Our target is maleate cis-trans isomerase from Aetokthonos hydrillicola.

Target sequence: MTDTLGWRKKFGVLAPSTNTIVEPEFHAMAVRGVTSHMSRIHIRDQDLSSNEKMMHLLKQVDEEIFFAIDRVMTAGIDYLIMGISAESFSGGIEGNRAFVRRLEDYTNLKVATGASAFKAALEAFKVNKIAVITPYQPVVNEMVCRFFSDIGVEVVRLKGLLCPTAISIAEITEDALRTHLLELDGDDVDCIVQSGTCKKLQTRTLQTANKAVG

Starting minibinder: VFEKDDDVEVFEVDEYEDDDLKAIEYQILILDEERDAFLIFFFRIVERRGRPKLVIEGPYPAADDDDQEELLERLVRTVRRLRRRARRRFS

The two are predicted to dock like this:
């Protein structure tokens, strides 16, 4: 007996309770037999306007993450996806591995995180030099740079957008993002990394998504 | 017998063009049920001054393990194909 809609795989997807982008992104990726189930990490204080506020928000994530995991585990998910990047960069490559192991030990599932995912992708594409855009304060931007340094990737330029609240990350317009990408681009980088959940998918844009089948 | 890309799902999410920049946004899902492994990759192919660049937005491969190497090879082949397609469309 298998799930009527999720008969191939069921994803559990975590994001901060303030995040309004990750859930629509996963739902737009419609594959027959694959379903995604959102669980939200409760953020009571979404202020991001300083290093101290940023670190306080990450503490709330740490305090609430296992409650959010418990809520989605009862759906019988097959895989866990961390739709939050900032914590996954903490402590360089070794800190990221410890974070992933903790989640895998707790769930007995394969877990995807932002930092480990960037490592895998950049290695596969043989990328050595990057420009980075983040919504973060300097304290987390330093963690990001340390992580990429640990994996042998040079961050040539970083633009931290200093988003004042978690909800404001979703308010970065497509025009603003394109302006930042033009500023960051150069012949001295192999690719651009857009870290965190600052990616913009407008509801209108999601409605135009297409599927290619080989 | 060739390995097919039929188990690679590609979603074209958005397309943008102005005088300074052309871009196509993609989402890729790869499921390998035999290896119990997955890869999700959100990215843009962005062209400025005639050379496409990759903007990586939200890769979600499973954590470090040997099963991911096969999926990453499929990802690279798929992205290479999409880059060629994007170049034709940007022309």
């Amino acid at each position: 007996m298998t799930d009527t809609l999720g008969w191939r795989k069921k994803f559990g997807v975590l994001a901060p309770s303030t995040n309004t982008i990750v859930e629509p992104e996963f739902h737009a990726m419609a594959v027959r037999g694959v379903t995604s189930h959102m669980s939200r990490i409760h953020i009571r204080d979404q202020d991001l306007s300083s290093n101290e506020k940023m670190m306080h928000l990450l503490k709330q994530v740490d305090e609430e993450i296992f409650f959010a995991i418990d809520r989605v585990m009862t759906a019988g998910i097959d895989y866990l996806i961390m739709g939050i990047s900032a914590e996954s960069f903490s402590g360089g490559i070794e800190g990221n591995r410890a974070f992933v192991r903790r989640l895998e030990d707790y769930t007995n599932l394969k877990v995807a995180t932002g930092a480990s995912a960037f490592k895998a992708a950049l290695e596969a594409f043989k990328v050595n030099k990057i420009a980075v855009i983040t919504p973060y304060q300097p304290v987390v931007n330093e963690m990001v740079c340390r992580f990429f340094s640990d994996i042998g990737v040079e961050v040539v330029r970083l633009k931290g957008l200093l988003c004042p609240t978690a909800i404001s990350i979703a308010e970065i317009t497509e025009d603003a993002l394109r302006t930042h990408l033009l500023e960051l681009d150069g012949d001295d980088v192999d690719c651009i990394v857009q870290s965190g959940t600052c990616k913009k998918l407008q509801t209108r844009t999601l409605q135009t998504a297409n599927k290619a089948v080989g | 017998v060739f390995e097919k890309d039929d188990d690679v799902e590609v979603f074209e999410v958005d397309e943008y063009e102005d005088d300074d920049l052309k871009a196509i946004e993609y989402q890729i899902l790869i499921l390998d049920e035999e290896r119990d492994a997955f890869l999700i990759f959100f990215f843009r192919i962005v062209e400025r001054r005639g050379r496409p660049k990759l903007v990586i937005e939200g890769p979600y491969p499973a954590a470090d393990d040997d099963d991911q190497e096969e999926l990453l090879e499929r990802l690279v082949r798929t992205v290479r194909r999409l880059r060629r397609r994007a170049r034709r469309r940007f022309s």

The structures and binding changes we discuss are a computer model's predictions, not experimental observations.

We begin with F11M/A37K on the binder. Its F11 rests against target M29, A30, V31 and N210, while A37 makes a backbone hydrogen bond to target Y79. Predicted affinity decreases. Methionine retains only M29 and V31, and the lysine sits near the target's positive K110, so reduced packing or repulsion could be responsible.

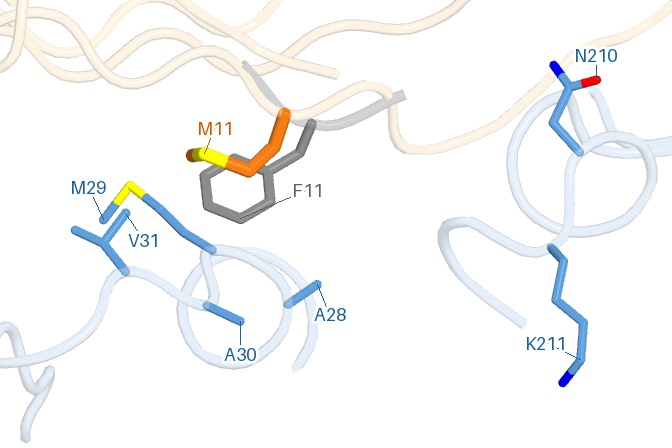
F11M beside target M29, A30 and V31, with the old side chain gray, the new one orange and target residues blue. Each close-up shows one of several predicted models, with close polar atoms joined by dashes; the text counts only contacts that most of the models share.

Next comes A37V/I56R. Besides that bond from A37, we are testing I56, which touches target F118 and C191 and pairs its backbone with I192 and Q194. This variant comes out far behind in the prediction. The binder shifts, the pairing disappears, and the arginine reaches target E25, while valine hardly meets Y79. A long, charged side chain probably suits the hydrophobic site at 56 poorly.

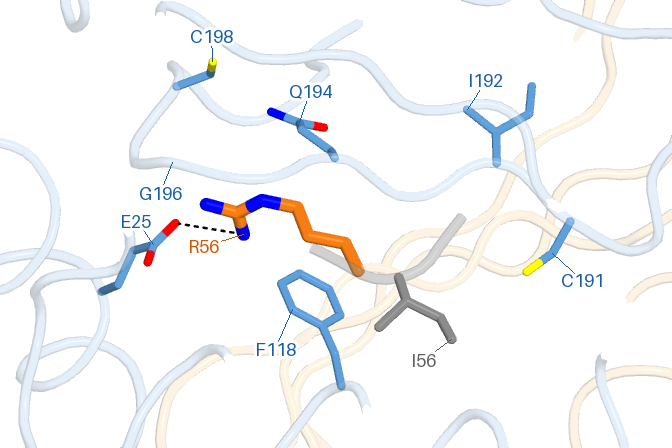
I56R among target E25, F118, I192 and Q194.

Consider E9Q/V10H/F38I/L54P. Binder E9 contacts target V31 and K211, V10 grazes the target, and F38 covers its F11, Y79, I81 and A112. L54 touches target F125 and bonds to the backbone of I192. Predicted affinity decreases sharply. Positions 9 and 10 make no lasting contact, isoleucine misses I81 and A112, and proline loses F125. Proline fits strands badly, making it a suspect, although a backbone bond to I192 survives.

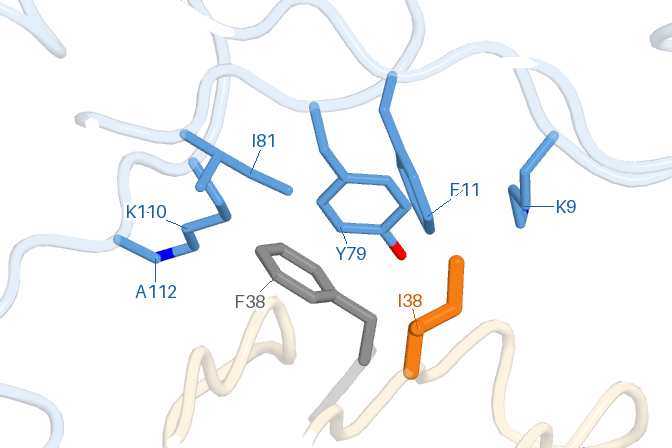
F38I near target F11, Y79 and I81.

E12Y/F38T changes the lightly touching E12 and revisits the ring at 38. Predicted affinity is essentially unchanged. Tyrosine finds no steady partner, and threonine keeps only target F11 and Y79. That ring seems dispensable, which points toward the other mutations in the previous variant.

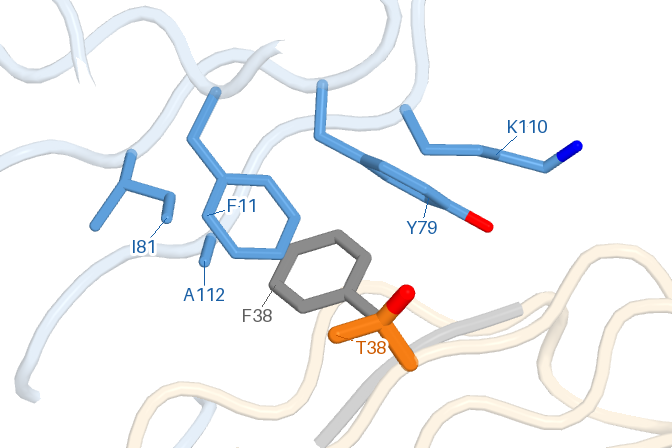
F38T beside target F11, Y79 and I81.

In D20E/R44Y, both original residues merely brush the target, D20 at L182 and R44 at L177, Q194 and K200. The pair comes out ahead in the prediction and is carried forward as the best design so far. The longer glutamate forms a salt bridge with target R178 and touches L182. Tyrosine lies against target L201 and hydrogen bonds to its backbone. Either newly engaged position could supply the gain.

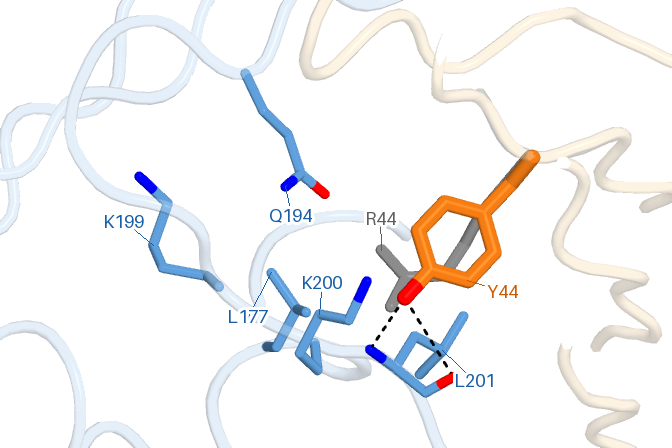
R44Y near target K200 and L201.

On this background we try F11M/I56R, where F11 covers target M29 through V31 and I56 still contacts F118 and pairs with the target strand. We see a large decrease in predicted affinity. Methionine misses A30, and arginine only skims F118, without backbone pairing. Both large losses involving I56R share that broken pairing, suggesting it matters, though the mutation never appears alone.

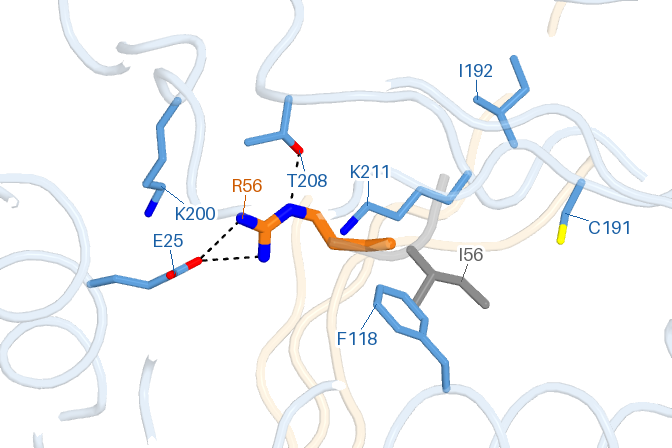
I56R near target F118, C191 and I192.

Now take E15K/L29F/V55I/P59V. E15 grazes target T203, L29 touches target F11 and V31, V55 meets L181 and I192, and P59 lies on A117, F118 and A121. The prediction shows no real change. Phenylalanine adds target M29 and V34, isoleucine keeps the same partners, valine loses F118, and lysine has no stable contact. Gains and losses may cancel.

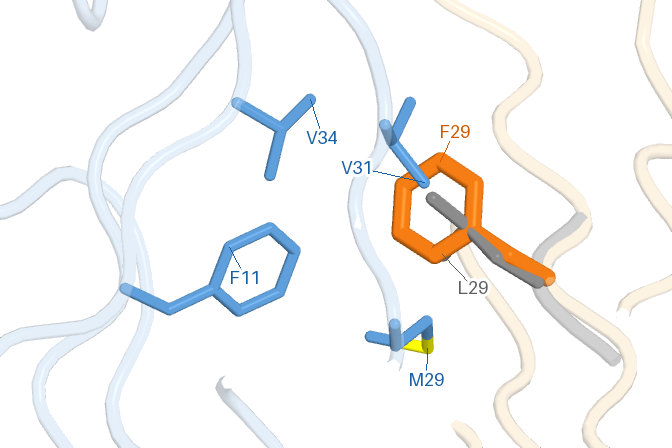
L29F among target F11, M29, V31 and V34.

We turn to E9Y/E57R/P61L/Q68R. E9 touches target V31, P61 contacts A117 and A120, and Q68 has no steady partner. E57 forms a salt bridge with target K200 but also sits near the target's negative E25. Predicted affinity increases, and all four mutations join the best design so far. R57 now pairs with that E25, lies along Q194 and K200, and hydrogen bonds to the C198 backbone. Y9 adds a hydrogen bond to target R8, L61 keeps A117, and R68 brushes A120. Turning repulsion into attraction is a plausible explanation, but no variant isolates it.

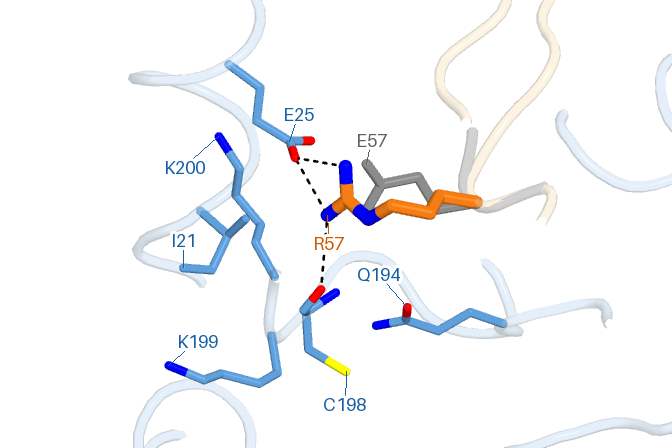
E57R among target E25, Q194, C198 and K200.

What about E15Q/L29F? Binder E15 now bonds to the backbone of target T203 and touches L206, while L29 contacts target M29. Predicted affinity holds steady. Glutamine keeps little contact, and phenylalanine again spreads over target F11, M29, V31 and V34. Covering more of this patch brings no evident net benefit.

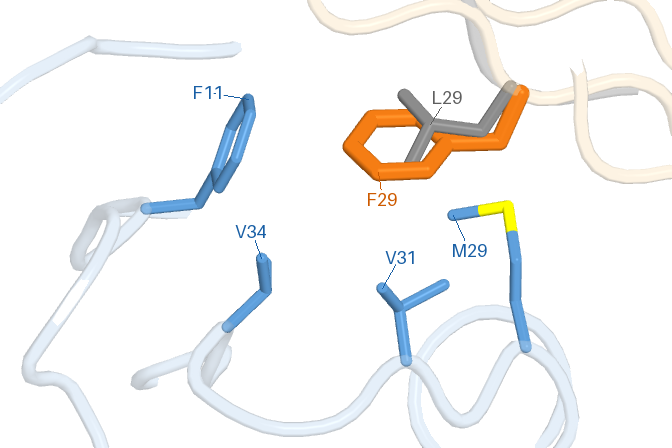
L29F beside target F11, M29, V31 and V34.

E17M/V55I alters a residue skimming target T203, T205 and L206, and another resting on L181 and I192. It comes out level in the prediction. Methionine makes no lasting contact, and isoleucine preserves both partners, suggesting either branched hydrophobic residue serves at 55.

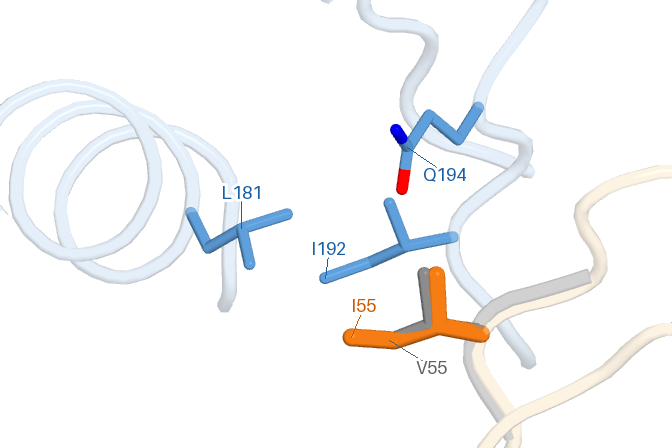
V55I against target L181 and I192.

Next is E20D/Q27N/R48I/P59I. E20 contacts target R178 and L182, Q27 bonds to the backbone of target E25, and P59 lies on the helix around F118. R48 hydrogen bonds to target L182 and forms a salt bridge with D185. Predicted affinity barely moves. Aspartate keeps both partners, asparagine moves to target M29, I48 trades polar bonds for packing, and I59 retains A117 and F118. The extra length of glutamate at 20 appears unnecessary here.

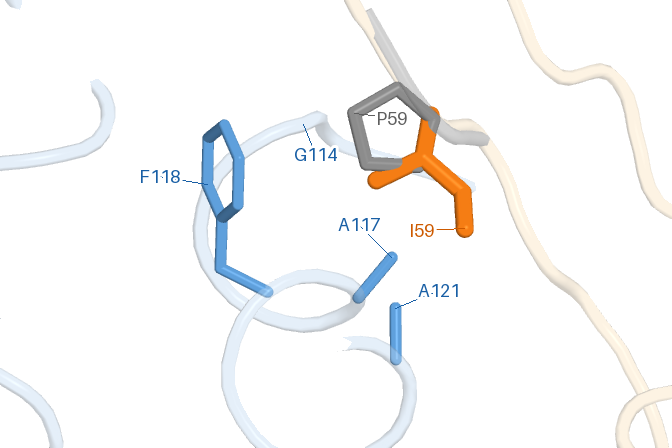
P59I near target A117, F118 and A121.

In D14G/E15I/L31D/E33D, D14 and E15 start out hydrogen bonded to target T203, L31 rests on K9, and E33 pairs with R8. The variant falls far behind in the prediction. Both T203 bonds vanish, glycine loses contact, and isoleucine moves to target E174, L201 and Q202. Both new aspartates form salt bridges with R8. Flexible glycine may loosen the strand, though the cause remains unresolved.

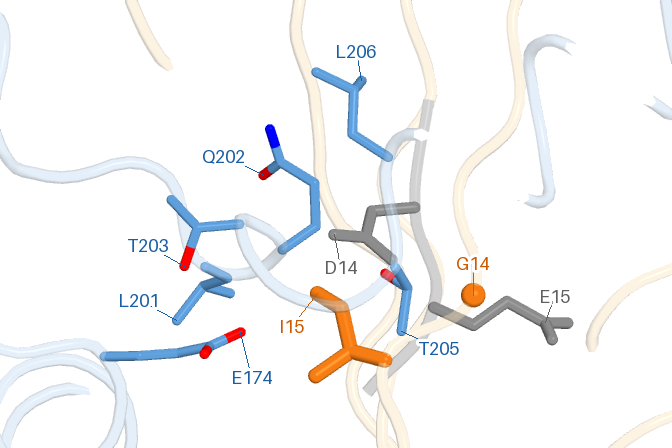
E15I and D14G near target E174, Q202 and T203.

R48E/L72F reverses the charge facing target D185 and enlarges a leucine lying on A120 and A124. Predicted affinity stays about the same. E48 sits near a like charge, but binder R51 picks up a salt bridge with D185, perhaps compensating. Phenylalanine adds target A121.

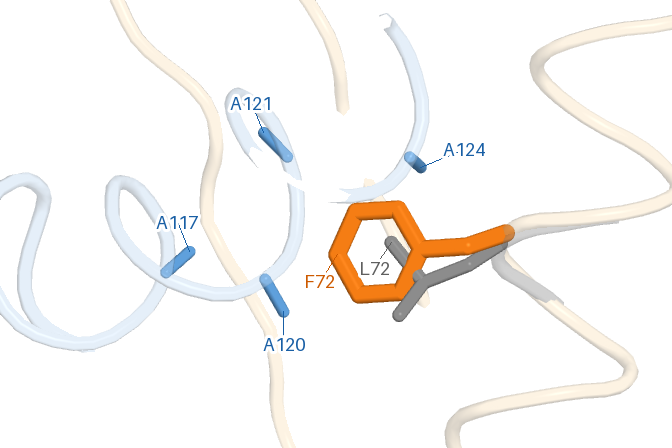
L72F over target A120, A121 and A124.

Now consider Y16R/I40T/R48E/K53L. Y16 touches target E174, R178 and T203, I40 contacts F26 and M29, and both R48 and K53 pair with D185. Here predicted affinity decreases. Arginine keeps only E174, threonine loses F26, and neither 48 nor 53 offers D185 a positive charge. Binder D18 and E20 also lose contact with target R178. Since R48E was tolerated before, the other mutations, or their combination with it, probably account for the loss.

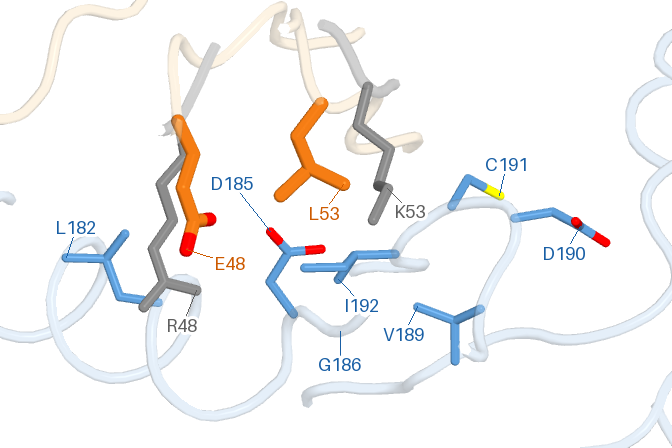
K53L and R48E around target L182 and D185.

K53R/Y60F changes the lysine bonded to target D185 and G186, and the tyrosine on F26, I81 and G114. The two designs are about even in the prediction. Arginine preserves both bonds, and phenylalanine keeps F26 and I81, so charge and ring seem sufficient.

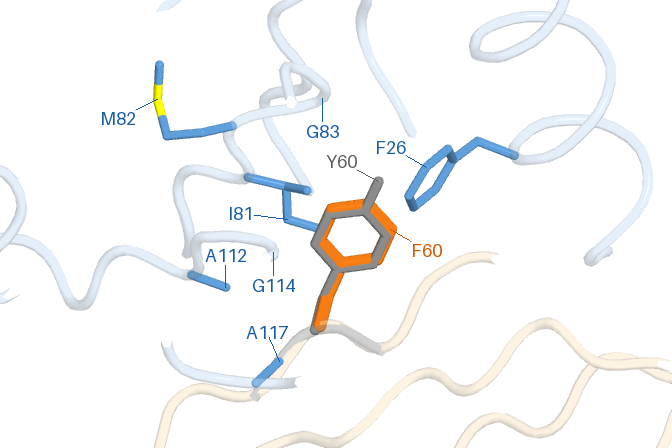
Y60F beside target F26, I81 and G114.

With F38H/I40F, we change the ring on target F11, Y79, I81 and A112, and the isoleucine on F26 and M29. Predicted affinity shows little difference. Histidine gives up I81 and A112, while F40 gains target F11 and I81, possibly making up for it.

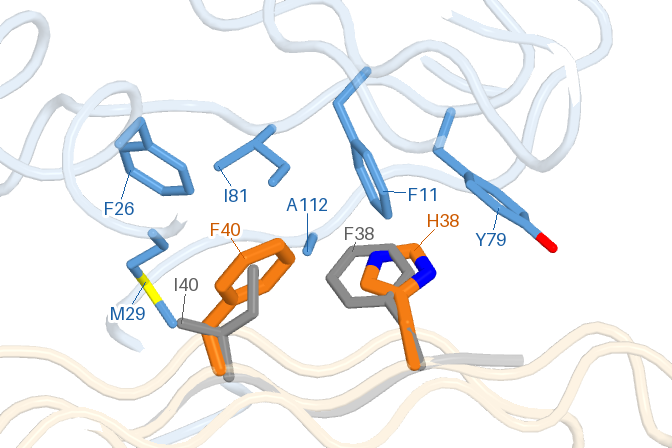
F38H and I40F among target F11, F26, Y79 and I81.

The best design overall carries E9Y/D20E/R44Y/E57R/P61L/Q68R and comes out ahead of the starting binder in the prediction.

Final sequence: VFEKDDDVYVFEVDEYEDDELKAIEYQILILDEERDAFLIFFFYIVERRGRPKLVIRGPYLAADDDDREELLERLVRTVRRLRRRARRRFS

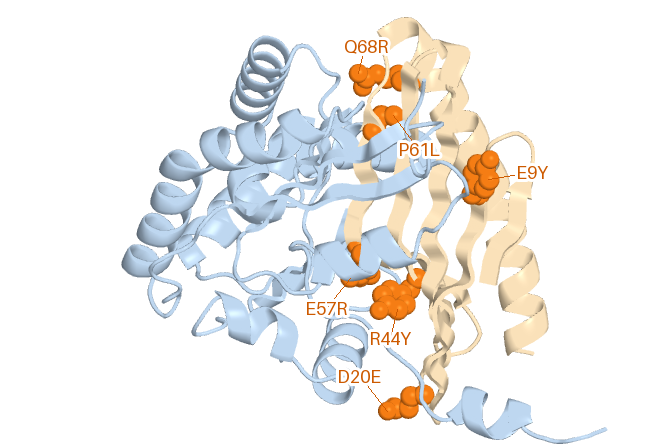
The final complex, with the target pale blue, the binder pale orange and changed side chains as orange spheres.

So what does this target want? The predictions favor a binder strand paired with target I192 and Q194, with hydrophobic side chains at 54, 55 and 56. They favor keeping nonpolar cover on the target's hydrophobic patches through binder F11, position 40 and an aromatic ring at 60, although extra bulk at 29 or 72 shows no net gain.

Around that core, the favored pattern is an acid at 20 for target R178, tyrosine at 44 for L201, arginine at 57 for E25, and a positive charge at 53 for D185. Binder positions 38, 48 and 59 look tolerant. The predictions argue against arginine at 56, proline at 54, and disturbing the contacts of binder D14 and Y16, with the caution that each of these was tested alongside other mutations.